# Reshaping a nanobody against Globin-2 B chain

An aspartate on a helix of Globin-2 B chain, from the clam Anadara inaequivalvis, sat where the CDR2 and CDR3 loops of a designed nanobody converged. The structures and mutation effects described here were all computed, and none was measured in an experiment.

Target sequence: SKVAELANAVVSNADQKDLLRMSWGVLSVDMEGTGLMLMANLFKTSPSAKGKFARLGDVSAGKDNSKLRGHSITLMYALQNFVDALDDVERLKCVVEKFAVNHINRQISADEFGEIVGPLRQTLKARMGNYFDEDTVSAWASLVAVVQASL

Starting nanobody: EVQLLESGGGEVQPGGSLRLSCAASGFTLSDYPISWYRQAPGKQREWVSYIAFGDFTSYAESVKGRFTISRDNAKNTLYLQMSSLRAEDTAVYYCAKATRPGTPRRSPEYYDVWGQGTLVTVKP

Backbone model:
Amino acid sequence: SKVAELANAVVSNADQKDLLRMSWGVLSVDMEGTGLMLMANLFKTSPSAKGKFARLGDVSAGKDNSKLRGHSITLMYALQNFVDALDDVERLKCVVEKFAVNHINRQISADEFGEIVGPLRQTLKARMGNYFDEDTVSAWASLVAVVQASL
Amino acid sequence: EVQLLESGGGEVQPGGSLRLSCAASGFTLSDYPISWYRQAPGKQREWVSYIAFGDFTSYAESVKGRFTISRDNAKNTLYLQMSSLRAEDTAVYYCAKATRPGTPRRSPEYYDVWGQGTLVTVKP
Repeated sequence: SKVAELANAVVSNADQKDLLRMSWGVLSVDMEGTGLMLMANLFKTSPSAKGKFARLGDVSAGKDNSKLRGHSITLMYALQNFVDALDDVERLKCVVEKFAVNHINRQISADEFGEIVGPLRQTLKARMGNYFDEDTVSAWASLVAVVQASL
Repeated sequence: EVQLLESGGGEVQPGGSLRLSCAASGFTLSDYPISWYRQAPGKQREWVSYIAFGDFTSYAESVKGRFTISRDNAKNTLYLQMSSLRAEDTAVYYCAKATRPGTPRRSPEYYDVWGQGTLVTVKP
């Protein structure tokens, strides 16, 4: 299947896995702060996504919106689960598929989820500075593609 | 001038240990991914390990658990601590500086400065 092909491609690519793990080590130092930054970047570039989160109240309030903080942390733990599964293709498929069910239930399409790659690029630039590299973005895009194939 | 100089090679019995050093000059070692490679007689150069931004380390499967890469930023020096050495570890060991600071890679074309190497021989 497409999901299996993409998951195998990620699990078998040692360079990409190292980039994912290295960059995750940087992003996860401040789980809440990085998650809020990622969501803020998403809302700047996707009015559709911002609209779907309107039920959380004023999403532009950032850390002062406790529901947005909770969602941001939940997203970061989902990414943690993906990174933790990088050496086990069946585990990666499982955690991705469970995450995808929540997004299907909220009617988020594969294309809409793919919109997170741009915000993730900006978050990586902010957190990594001079050590930012587009190859790291490509590694995250490959992981995002596994999720997209599950939607 | 940007240079890397390996030392610490020698002969050792199987099961033994050695520590290799790689002294960097002309650049700050911690600004770039730095790799160890090795080349056995008649074989292609093989990636062994690197250390990168945030002290991220990675190892070839054949050496994982036996080799430890580290660096001393005050001395601008990279180390490879080798233990449980085997005959197949016999090789000339090289250190190499990556071209880009944010992209550790295992393929040698991503490295622009190489040392001259230090020979490690594991006797039968």

Numbering runs sequentially along each chain and follows no antibody scheme. The aspartate, target D18, accepted hydrogen bonds from binder Y50 and S58 and formed a salt bridge with binder R106. Nearby, the target offered a largely nonpolar patch (L19, M22, V26 and Y131) and further acidic residues (D15, D133 and D135). Each variant was built on the current lead, meaning the best design up to that point, and compared with it.

## CDR3 and the acidic residues

The first variant combined P101R and R105K. Binder P101 had rested on target Y131, while R105 had formed salt bridges with target D15 and D135. The binder with both mutations was predicted to outbind the starting design and became the current lead. R101 still lay against Y131, and K105 touched D15 but bridged only to D135. Binder T103 gained packing on target L19 and D133. Extra positive charge may have suited this acidic surface, although neither mutation was tested alone.

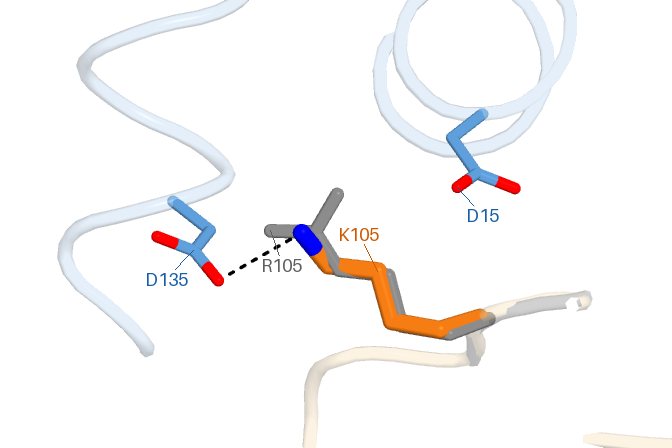
R105K beside target D15 and D135, with the old side chain gray, the new one orange and target residues blue. Each close-up shows one of several predicted models, with close polar atoms joined by dashes; a bond that most other predictions lack is treated as absent in the text.

Next, T103S shortened a threonine that had touched target L19, D133 and D135 and hydrogen-bonded to D133. Predicted affinity improved slightly over the current lead, and the mutation was kept. S103 hydrogen-bonded to target D133 and T136, and binder F53 reached target M128, although binder R100 lost its salt bridges. Removing the methyl group perhaps let the loop settle differently.

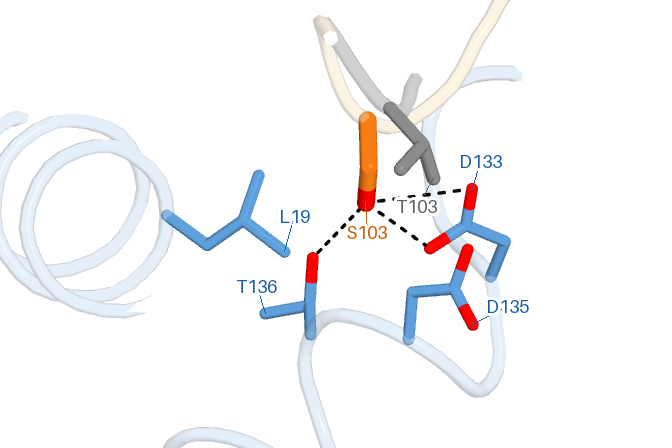
T103S with target L19, D133, D135 and T136.

## The nonpolar patch around target M22

G54R placed a long side chain in CDR2, where glycine had made no lasting contact. Seemingly, this variant's modelled affinity was the same as the current lead's, and the lead stood. R54 only grazed target V26 and V29, which offered its charge no partner.

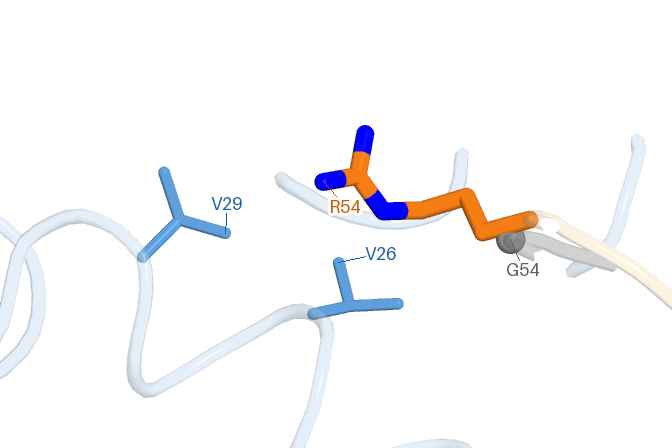
G54R near target V26 and V29.

G54R was then paired with P104L, which replaced a CDR3 proline lying on target L19 and M22. One would expect this variant to bind more tightly than the current lead, and both mutations were carried forward. L104 covered target D18 as well as L19 and M22, while R54 remained peripheral. Binder F53 shifted from target M128 to M22, binder R100 regained its bridges to target D133 and D135, and binder S103 gave up some contacts. Since G54R alone had changed little, the gain probably came from leucine fitting the helix surface more fully.

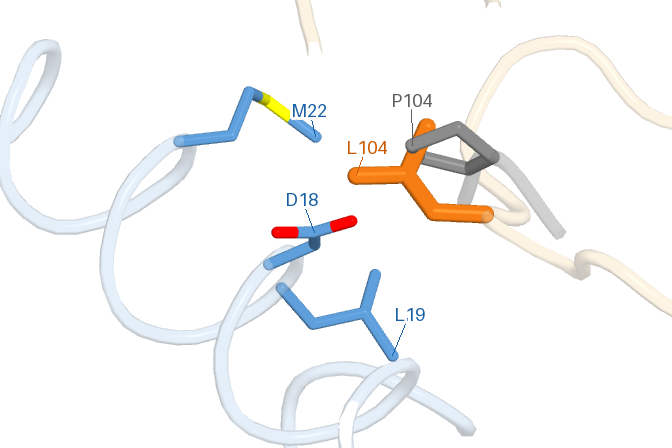
P104L against target D18, L19 and M22.

F53Y added a hydroxyl to the CDR2 ring that lay across target M22, V26 and Y131. The binder with F53Y was predicted to match the current lead and was not adopted. Tyrosine touched the same residues, suggesting that the ring did the work and the hydroxyl added little.

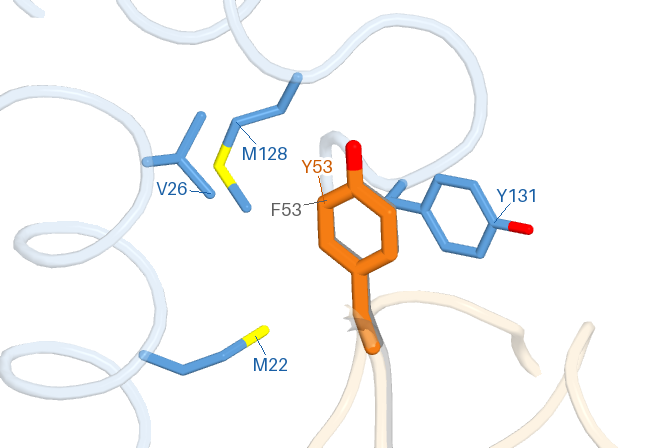
F53Y among target M22, V26, M128 and Y131.

F53V and F56Q together replaced that ring and a neighbouring one, which had leaned on target D18, R21 and M22. Predicted affinity fell far below that of the current lead, and the variant was dropped. V53 reached only Y131. Q56 still touched M22 and hydrogen-bonded to the backbone of D18 and M22, but no longer met R21. The new polar bonds apparently could not replace broad aromatic packing, though the loss could not be assigned to either mutation.

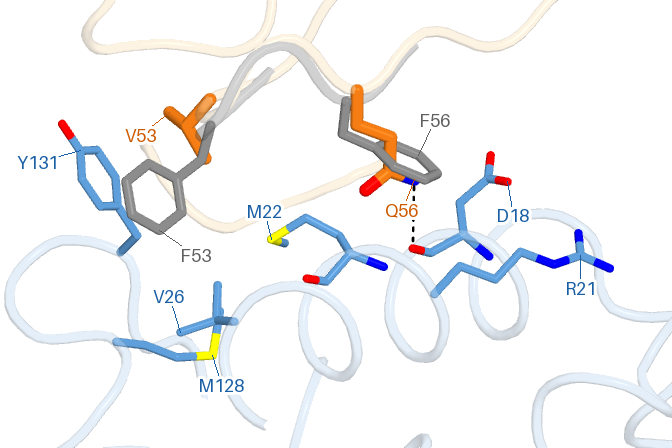
F53V and F56Q with target D18, R21, M22, V26, M128 and Y131.

## Around target Y131, D133 and D135

R101K and S103R altered CDR3, where R101 had rested on target Y131 and S103 by now hydrogen-bonded to target D135. In the models, this variant's affinity appeared the same as that of the current lead, which stayed. K101 kept the Y131 contact, and R103 formed a salt bridge to D135 as binder K105 lost its own. One charge pair may simply have replaced another.

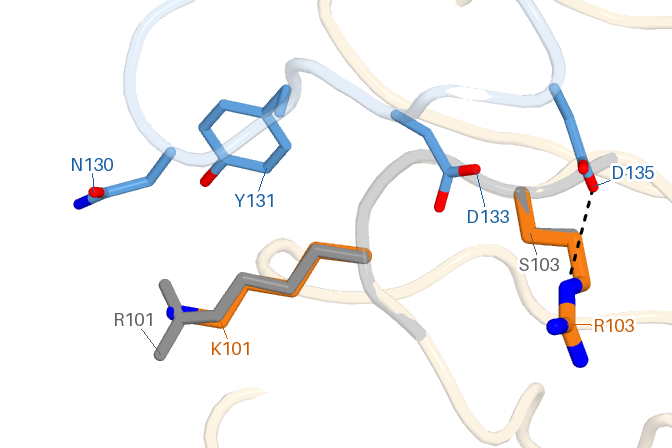
R101K and S103R beside target N130, Y131, D133 and D135.

In CDR1, D31S replaced an aspartate that had hydrogen-bonded to target Y131. One would expect this variant to bind about as tightly as the current lead, and it was set aside. S31 scarcely reached Y131, so that hydrogen bond seemed to contribute little.

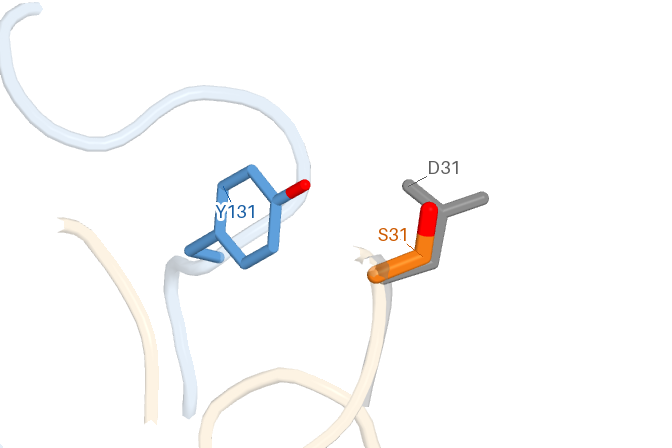
D31S next to target Y131.

R100K changed the CDR3 arginine that had bridged to target D133 and D135. The binder with R100K matched the current lead in predicted affinity and was not kept. K100 paired only with D133, while binder S103 gained packing on both aspartates. Lysine's smaller charged group appeared sufficient here.

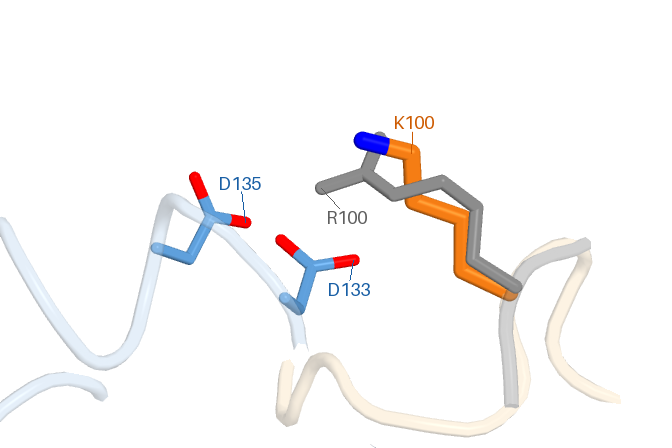
R100K with target D133 and D135.

## The helical face and its borders

L104D and K105N came together, at a leucine that had covered target D18, L19 and M22 and a lysine paired with target D135. Computed affinity dropped sharply versus the current lead, and the variant was discarded. No reliable binding arrangement emerged, so new contacts could not be read. Plausibly, a carboxylate was unwelcome beside D18 and nonpolar side chains, and losing a positive charge compounded the problem.

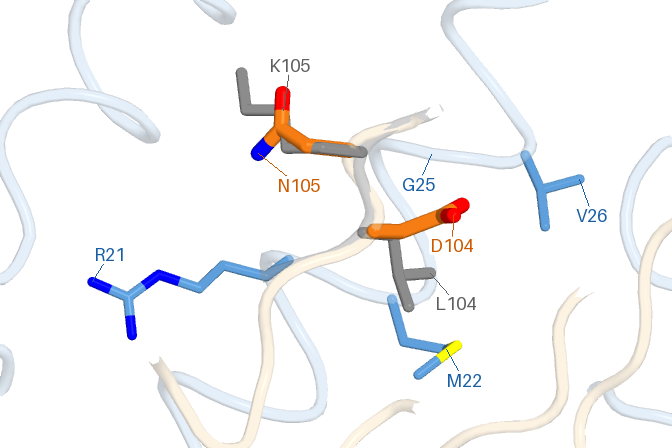
L104D and K105N, with the old binder laid onto the new pose, near target R21, M22, G25 and V26.

R54I exchanged the CDR2 arginine that had brushed target V26 and V29 for a branched nonpolar residue. The variant's predicted affinity seemed level with the current lead's, so arginine stayed. I54 nestled against target M22, G25 and V26, but binder F53 lost its contact with M22. The gain and loss may have cancelled.

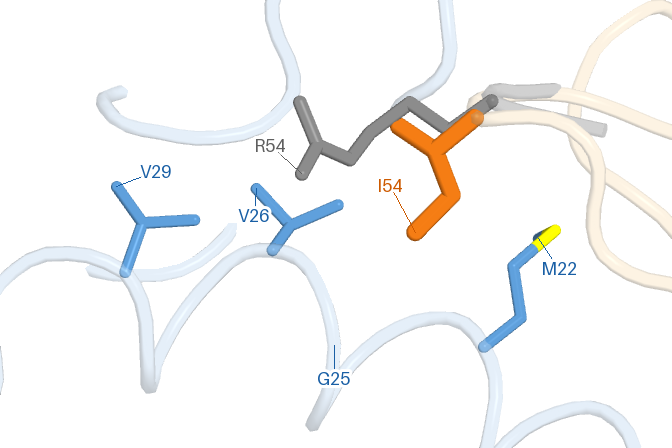
R54I against target M22, G25, V26 and V29.

T99R and S103A changed a CDR3 threonine with no persistent target contact and the serine bonded to target D135. One would expect this variant to hold the target just as tightly as the current lead, and neither mutation was retained. R99 found no partner, and A103 only skimmed target D133 and D135, suggesting that the serine hydroxyl was dispensable.

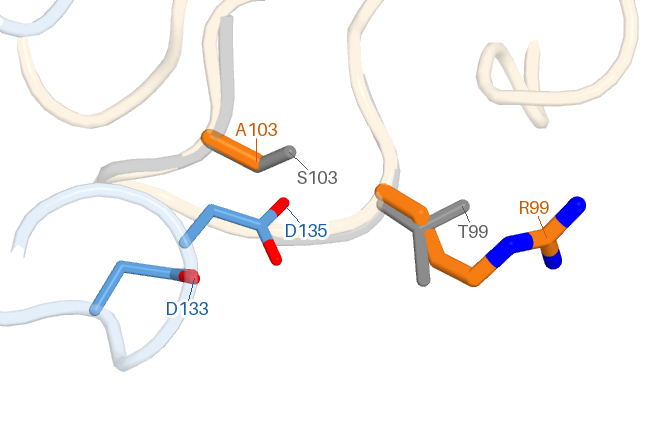
T99R and S103A with target D133 and D135.

F53L and R54G altered the CDR2 ring on target M22, V26 and Y131 and the arginine at the fringe of target V26 and V29. The binder with this pair was predicted to underperform the current lead slightly and was left behind. L53 kept the ring's partners, G54 made no stable contact, and binder R106 slipped off target A14. Because glycine and arginine at position 54 had earlier performed alike, leucine's smaller surface was the likelier cause.

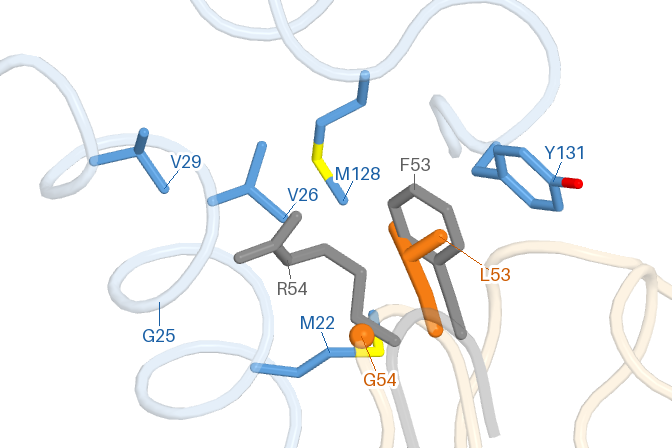
F53L and R54G among target M22, G25, V26, V29, M128 and Y131.

## The middle of CDR3

S103R and K105R put arginines at positions that had both engaged target D135, through a hydrogen bond and a salt bridge respectively. Predicted affinity was retained, and the current lead was unchanged. Both arginines bridged to D135, while binder F53 lost touch with target M22. Further charge around an already paired aspartate seemed to bring little.

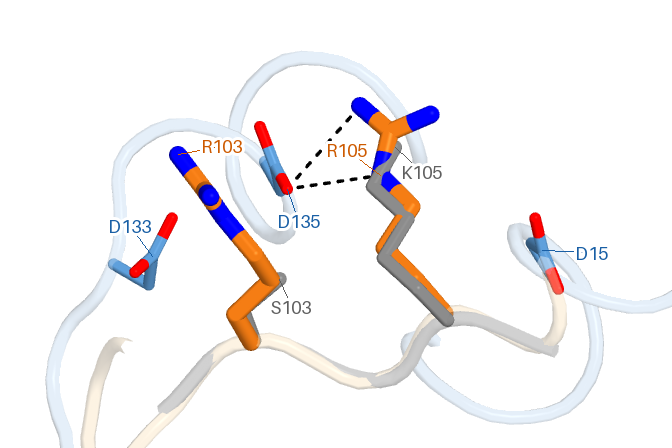
S103R and K105R near target D15, D133 and D135.

G102H accompanied S103K. Binder G102 had lightly touched target L19, M22, Y131, D133 and T136, and S103 had bonded to target D135. This variant's modelled affinity was lower than the current lead's, and it was rejected. H102 pressed on Y131 and D133, and K103 bridged to D133 and D135. However, binder D31, F53 and R100 lost their respective contacts with target Y131, V26 and D133. Binder K64 paired with target D87 but also approached the like charge of target R21. As position 103 had tolerated arginine, the likelier explanation was that histidine crowded a tight space and shifted the binder.

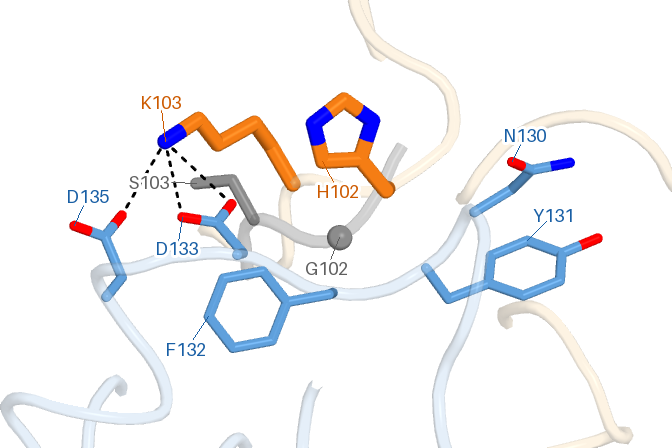
G102H and S103K beside target N130, Y131, F132, D133 and D135.

## Both flanks of the site

F53Y returned alongside T99R, changing the ring on target M22, V26 and Y131 and a threonine that had stayed clear of the target. One would expect binding as tight as the current lead's, and the pair was not taken up. Y53 kept V26 and Y131 but lost M22, and R99 again had no steady partner. This agreed with the earlier variants containing either mutation.

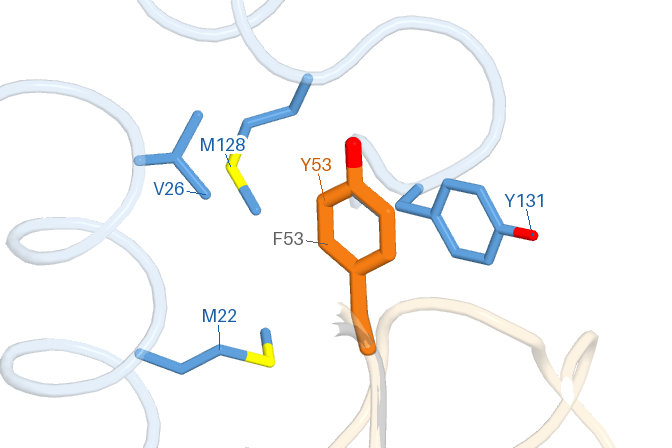
F53Y with target M22, V26, M128 and Y131.

R54H was combined with R106Y. Binder R54 had only brushed target V26 and V29, whereas R106 had packed against target A14, made a backbone hydrogen bond with target D15 and bridged to target D18. The binder with these mutations was predicted to underperform the current lead and was dropped. H54 touched target G25 and V26 and bonded to the G25 backbone. Y106 kept A14 but offered D18 only a neutral hydrogen bond. Given the tolerance of position 54, the lost salt bridge was the probable cause, though R106Y was never tested alone.

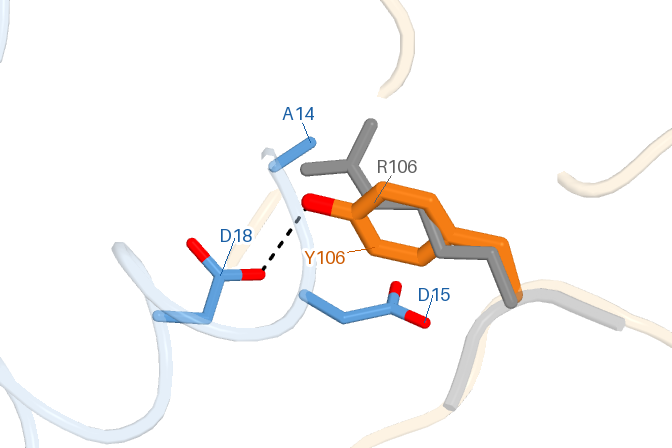
R106Y against target A14, D15 and D18.

I34T and S103R changed a CDR1 isoleucine without lasting target contact and the serine bonded to target D135. Computed affinity held at the level of the current lead, which remained in place. T34 did not engage the target, and R103 again took over the D135 salt bridge from binder K105, apparently an even trade.

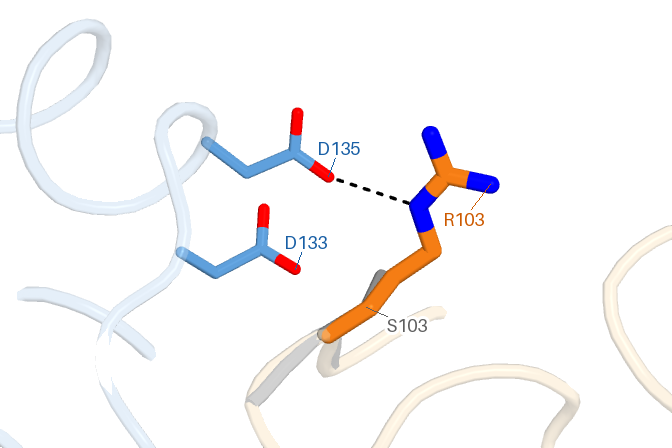
S103R beside target D133 and D135.

S103T restored the original threonine in place of the serine bonded to target D135. Seemingly, this variant's predicted affinity equalled the current lead's, so serine stayed. T103 kept that hydrogen bond and packed against target D133 and D135, while binder F53 moved from target M22 to M128. Serine's slight earlier advantage may have depended on the loop as it was before P104L.

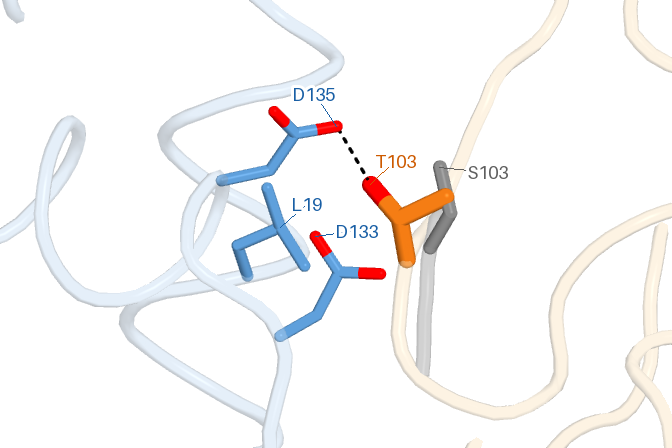
S103T with target L19, D133 and D135.

## The interface as a whole

The best design carried G54R, P101R, T103S, P104L and R105K. It was predicted to bind far better than the starting nanobody, and its interface was modelled with confidence.

Final nanobody: EVQLLESGGGEVQPGGSLRLSCAASGFTLSDYPISWYRQAPGKQREWVSYIAFRDFTSYAESVKGRFTISRDNAKNTLYLQMSSLRAEDTAVYYCAKATRRGSLKRSPEYYDVWGQGTLVTVKP

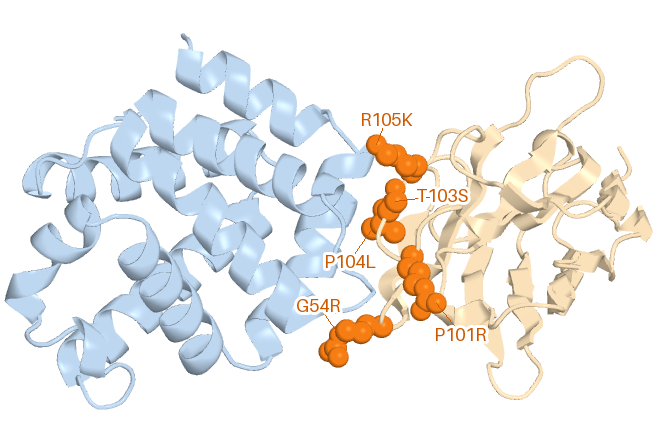
The final complex, with the target pale blue, the binder pale orange and side chains that differ from the start as orange spheres.

The predictions favored nonpolar cover over target L19, M22, V26 and Y131, supplied by leucine at binder position 104, phenylalanine or tyrosine at 53, and phenylalanine at 56. Around that core they favored positive charge, with binder R106 facing target D18, and arginine or lysine at binder positions 100, 101 and 105 near target Y131, D133 and D135. Binder Y50 and S58 also held D18 but were never varied. Binder positions 31, 54, 99 and 103 tolerated varied side chains, and further positive charge at the last three brought no clear gain.

The changes to avoid were inferred from paired mutations. The predictions disfavored trading the CDR2 rings for small or polar residues, enlarging binder G102, placing an acid at binder position 104 while neutralizing 105, and removing the charge of binder R106.